Engineer: How does a nanobody grip a site that mixes exposed backbone, greasy patches and both kinds of charge? The target, a bacterial YdhG-like domain-containing protein, poses that problem along one strand and its neighbouring loops.

The target sequence is MTNIETFAAVFDRLKQIAQRYADKLIVSKDSPGNYYLDTNYIRDNERALFFGAVQVKKYYVSYHLMPLYVFPELKETISPQLKKRMQGKACFNFRSVNEELFKELAELSDRGLAKYQEAGYI

The starting nanobody, numbered sequentially, is QVQLQESGGGLVQPGGSLRLSCAASGSLSEYYNAGWYRQPPGKQREWVATITSEGRTNYADSVKGRFAISRDNAKNTVYLQMNDLKPEDTAVYYCNARDGGDSSWGQGTQVTVSS

Computed backbone of the complex, before any changes:
């Protein structure tokens, strides 16, 4: 099925972006269609502060970047094209590989990590 | 959700060793990430070490070279070998297992390093 093969390719490419941060974060899930990153920072409710995830969903592959929720000013630099893929405050949905948008997403993720580091969460 | 129980804590002199064990009441293999955290007196809980299902380990700088985490999925157990213990290692040590949004903590075991 071409959608299954396409989403697997999208997932693999987005996971490659997220994997850049694994040495500074905690990989909390790594299974087919799921890749999750937490920080080392344990909140007062005893939950680790979430950083991001890549998830295969029924109709798209999602890239979650929690720094956008925690630091909304990061959204000011997002291009109109990448914004069209946003769902909610911190998630981007893709149905196909788009290397230009994925490059922007990687740069945004770099800034997200930097904001978390400045805040003492990493 | 798995239930975790730590053991092996106690009072030890500086330079000594302890081995902590964390027994899981269910299938630990379903949790990608297992780890040890500690809460020193009057401080927030801090990360010590993690180990993935593939056996990749990571350590806080303060314990690198002195502590070793290991995981035995067949026995549903996570271990922390602590060597060359120092007074600043005094804390309640907590076991953690994670798989994405699912997370479980033990109740903790006290480690006290004092002369």
């Amino acid at each position: 099925m071409t959608n299954i093969e396409t989403f697997a390719a999208v997932f693999d490419r987005l996971k490659q972006i997220a994997q850049r941060y694994a040495d500074k974060l905690i990989v909390s899930k790594d299974s087919p269609g799921n890749y999750y990153l937490d920080t080392n920072y344990i909140r007062d409710n005893e939950r680790a502060l979430f950083f991001g995830a890549v998830q295969v969903k029924k109709y798209y592959v999602s890239y979650h970047l929690m720094p956008l929720y925690v630091f909304p000013e990061l959204k000011e630099t997002i291009s109109p094209q990448l914004k069209k893929r946003m769902q909610g405050k911190a998630c981007f949905n893709f149905r196909s590989v788009n290397e230009e948008l994925f490059k922007e997403l990687a740069e945004l993720s770099d800034r997200g990590l930097a904001k978390y580091q400045e805040a003492g969460y990493i | 959700q798995v239930q975790l129980q730590e053991s092996g804590g106690g009072l030890v002199q500086p330079g000594g060793s302890l081995r902590l064990s964390c027994a899981a009441s269910g299938s630990l293999s379903e949790y990608y990430n297992a780890g040890w955290y500690r809460q020193p007196p009057g401080k927030q809980r801090e990360w010590v070490a993690t180990i993935t299902s593939e056996g990749r380990t990571n350590y806080a700088d303060s314990v690198k070279g002195r502590f070793a985490i290991s995981r035995d999925n067949a026995k549903n157990t996570v271990y922390l070998q602590m060597n060359d213990l120092k007074p600043e290692d005094t804390a309640v040590y907590y076991c953690n297992a994670r798989d994405g949004g699912d997370s479980s903590w033990g109740q903790g075991t006290q480690v006290t390093v004092s002369s």

Analyst: All structures and binding effects here are model predictions, so experiments might disagree.

Engineer: The first trial makes N33V and G100T in the binder. N33 in CDR1 hydrogen-bonds to target V27's backbone and rests on S28, while G100 in CDR3 bonds backbone to backbone with S28.

Analyst: Predicted affinity falls sharply. The pose shifts, with V33 against target I26 and S28 and T100 against Y36. Both hydrogen bonds go, as does binder D99's salt bridge to K29, and new framework bonds to target N40 apparently cannot compensate.

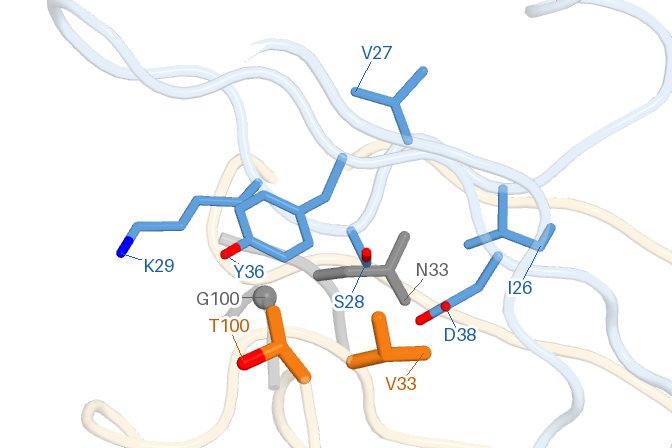
N33V and G100T near target V27, S28 and Y36, with old side chains gray, new ones orange and target residues blue. Only one of the repeated predictions is pictured each time, with dashes for its possible hydrogen bonds; some don't hold up in repeat predictions, and the text doesn't count them.

Engineer: Back at the start, what about G100S with G101D? G100 holds target S28, and G101 grazes Y36 and R47.

Analyst: A large predicted loss, with no reliable pose. Glycines may give this loop the room or flexibility to reach the strand.

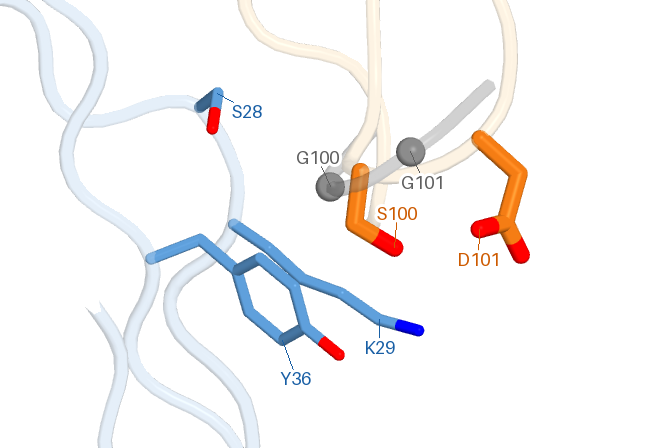
G100S and G101D near target S28, K29 and Y36.

Engineer: And R98K with G101N? In CDR3, R98 lies on target S28 and salt-bridges D38, while G101 skims Y36 and R47.

Analyst: They are expected to reduce affinity greatly. K98 keeps both contacts and N101 brushes Y36, but the pose moves. The contacts don't explain the loss.

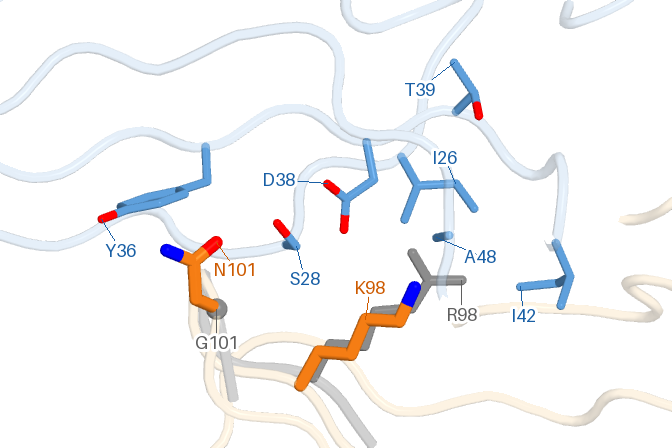
R98K and G101N near target S28, Y36 and D38.

Engineer: Next are Y32R and N33D in CDR1. Y32 lies along target V27 through D30, and N33 bonds to V27.

Analyst: Predicted affinity falls steeply, and the binder finds no convincing position. Arginine may pack less well than the ring, and aspartate lacks asparagine's side-chain hydrogen-bond donor.

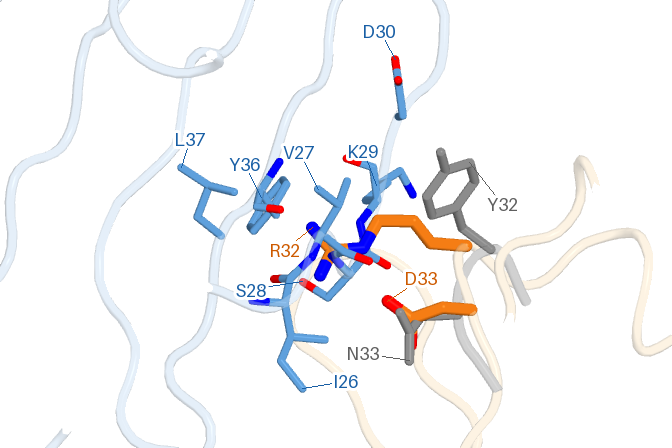
Y32R and N33D, overlaid on the earlier pose, near target V27 through D30.

Engineer: What of D99Q with G100M? D99 packs against and salt-bridges target K29, beside G100's bond to S28.

Analyst: The predicted loss is large, and placement is uncertain. Removing the charge or crowding the backbone bond could each be responsible.

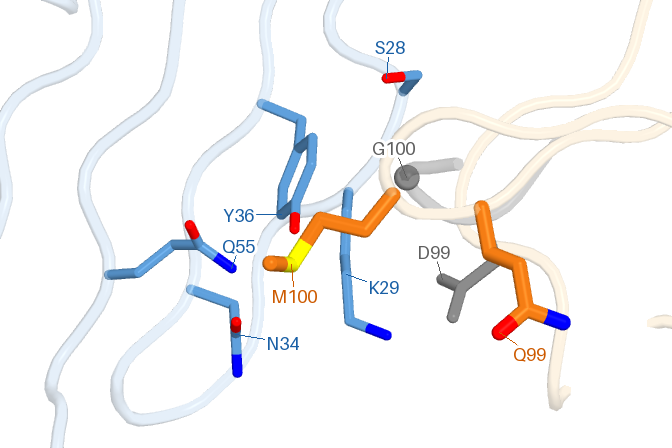
D99Q and G100M, overlaid on the earlier pose, near target S28, K29 and Y36.

Engineer: N33E and G100T replace the residues bonded to target V27 and S28. What happens?

Analyst: Predicted affinity again falls far, without a dependable pose. G100T is common to this trial and the first, which makes it a suspect, though N33 changes in both.

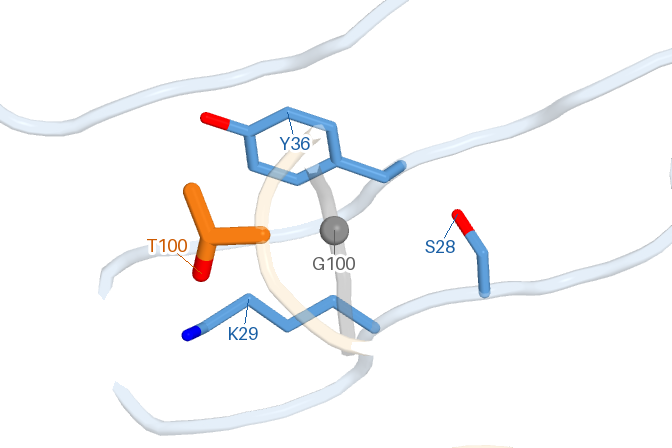
G100T, overlaid on the earlier pose, near target S28, K29 and Y36.

Engineer: How about T50S with D99E? T50 in CDR2 rests on target I26, and D99 pairs with K29.

Analyst: Predicted affinity rises, making this the best design so far, and both mutations carry forward. S50 only grazes I26, which binder N33 now packs against. E99 still lies on K29, but without the salt bridge. The smaller serine may let CDR1 settle closer, although the contacts don't clearly explain the gain.

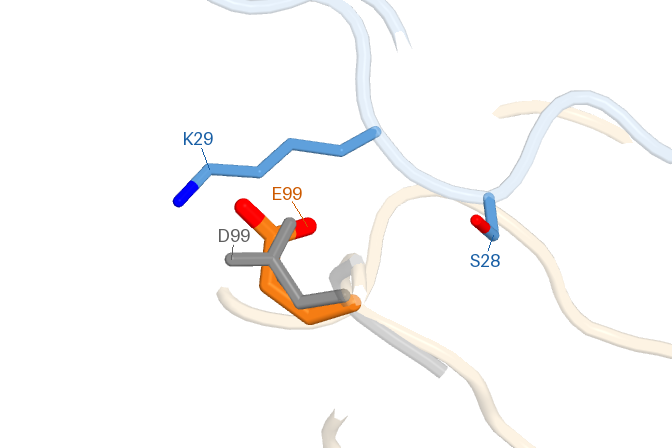
D99E beside target S28 and K29.

Engineer: On that design, what do N33D and R56K do? N33 touches target I26 and bonds to V27, while R56 in CDR2 has no lasting contact.

Analyst: They bring a large predicted loss and no trustworthy pose. With R56 contributing no steady contact, losing N33's amide is the likelier cause.

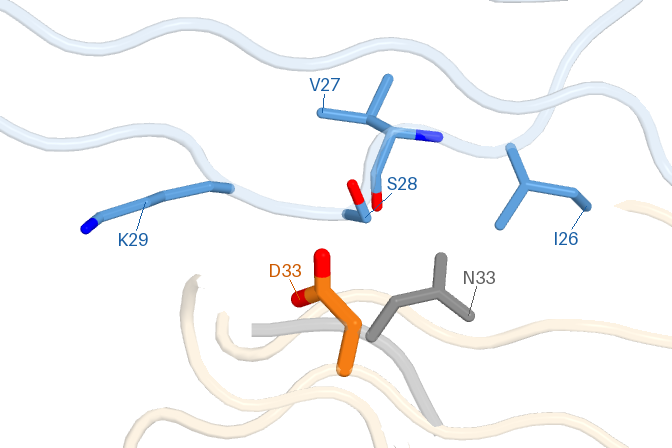
N33D, overlaid on the earlier pose, near target I26, V27 and S28.

Engineer: Now Y32N with G101P. Y32 covers target V27 through D30, and G101 brushes Y36 and R47.

Analyst: Predicted affinity falls. N32 bonds to V27's backbone, but N33 stops doing so, and P101 packs on Y36. Binder R45 trades its salt bridge with target E46 for a backbone hydrogen bond to N45, and binder W47 leaves I26. The new contacts probably cannot replace these and the ring's broad packing.

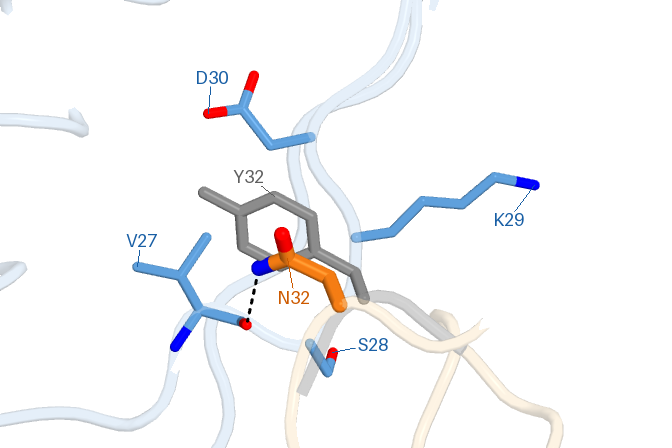
Y32N beside target V27 through D30.

Engineer: And Y32K with N33E, replacing the ring along target V27 through D30 and the amide at I26 and V27?

Analyst: This pair is expected to reduce affinity severely, and no credible pose emerges. As with Y32R and N33D, charged side chains seem poor substitutes against this strand.

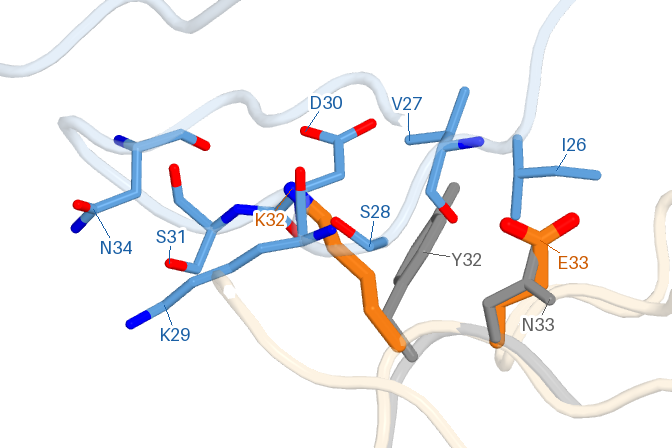
Y32K and N33E, overlaid on the earlier pose, near target I26 through D30.

Engineer: What about E99S with G100I? E99 leans on target K29, and G100 bonds to S28.

Analyst: There is a large predicted loss, with the binding position unresolved. Serine gives up reach and charge, while branched isoleucine may hold the loop off the strand.

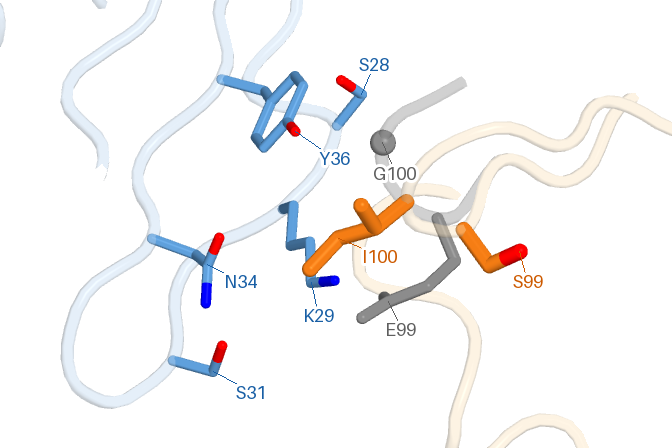
E99S and G100I, overlaid on the earlier pose, near target S28, K29 and Y36.

Engineer: S50V and G101D change two light contacts, with target I26 and with Y36 and R47 respectively. The result?

Analyst: Predicted affinity falls heavily, leaving no reliable pose. G101D also appears in an earlier loss, but such faint contacts don't reveal the cause.

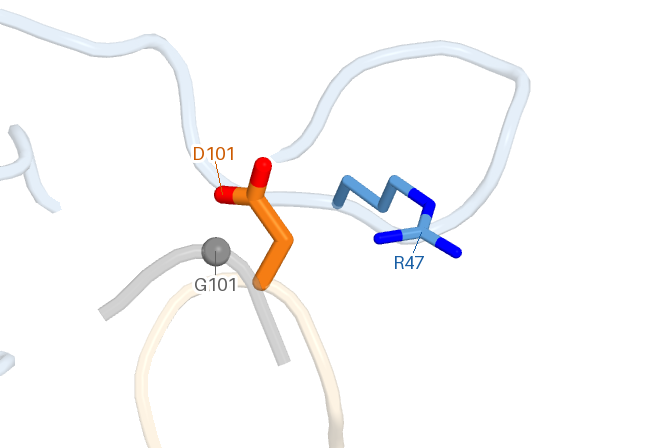
G101D beside target R47.

Engineer: Then Y32N with E99N, where both original residues touch target K29 and Y32 also covers V27, S28 and D30?

Analyst: The predicted loss is large, and the model cannot place the binder with confidence. Shortening both side chains plausibly strips away the packing around K29.

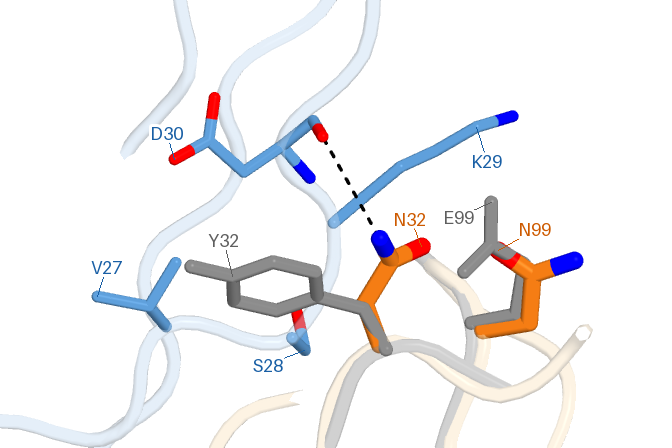
Y32N and E99N near target V27 through D30.

Engineer: What of N58W with G100Y? N58 in CDR2 just reaches target A22, and G100 bonds to S28.

Analyst: They are expected to reduce affinity substantially, with no settled pose. Either ring could crowd the interface, and every variant lacking G100 has fared badly.

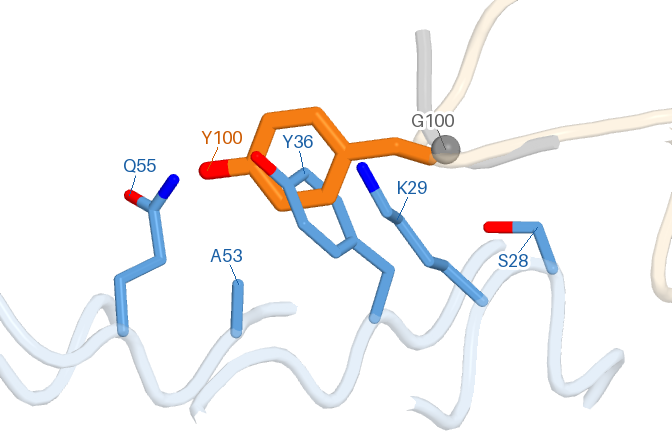
G100Y, overlaid on the earlier pose, near target S28, K29 and Y36.

Engineer: And N58K with G101E? N58 grazes target A22, and G101 grazes Y36 and R47.

Analyst: That is a predicted gain, and both mutations join the best design so far. K58 hydrogen-bonds to the backbone of target A22, D23 and L25, probably because its long, positive side chain reaches carbonyls at a helix end. E101 adds a backbone hydrogen bond with R47, so glycine is not essential there. Neither mutation can be credited alone.

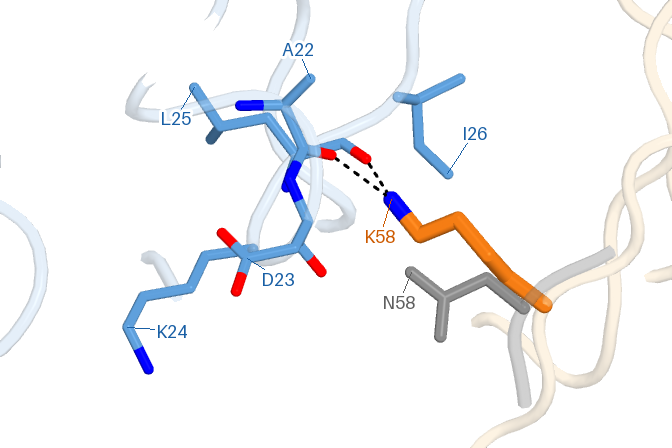
N58K beside target A22, D23 and L25.

Engineer: From there, what do R98L and S103E do? R98 lies on target S28 and pairs with D38, while S103 in CDR3 brushes R47.

Analyst: Predicted affinity falls sharply, and the pose becomes uncertain. Leucine cannot salt-bridge D38, a likely cause, although S103E may contribute.

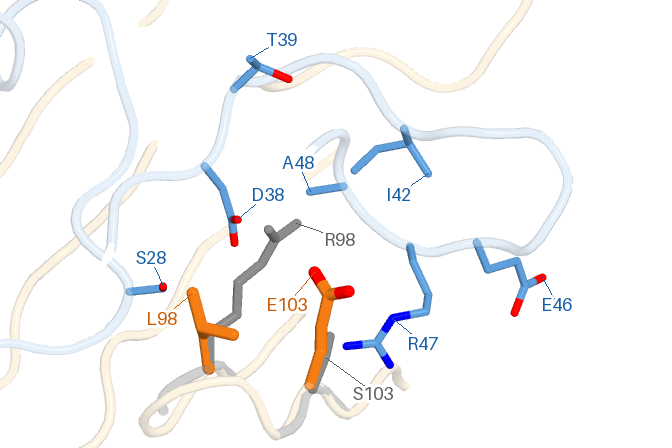
R98L and S103E, overlaid on the earlier pose, near target S28, D38 and R47.

Engineer: Which design is best overall?

Analyst: The one carrying T50S, N58K, D99E and G101E, with higher predicted affinity than the start and a confidently modelled interface.

Its sequence is QVQLQESGGGLVQPGGSLRLSCAASGSLSEYYNAGWYRQPPGKQREWVASITSEGRTKYADSVKGRFAISRDNAKNTVYLQMNDLKPEDTAVYYCNAREGEDSSWGQGTQVTVSS

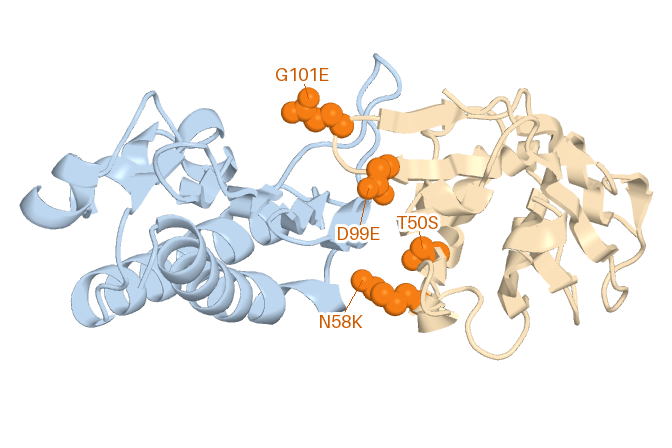
The final complex, with target pale blue, binder pale orange and changed side chains as orange spheres.

Engineer: So what does this target want from a binder?

Analyst: The predictions favor a close fit to its I26 to D30 strand: an aromatic ring at binder position 32, an amide at 33 for V27's backbone, and glycine at 100 against S28. They also favor arginine at 98 for D38 and an acidic residue at 99 beside K29. In the framework, binder Y37 and W105 cover target I42, W47 covers I26 and N40, and R45 pairs with E46, though none of these is varied.

At the edges, the predictions favor serine at 50 together with glutamate at 99, and lysine at 58 together with glutamate at 101. They argue against charges at 32 and 33, any side chain at 100, replacing R98, and aspartate at 101. Since every mutation comes in a pair, each single-position preference remains an inference.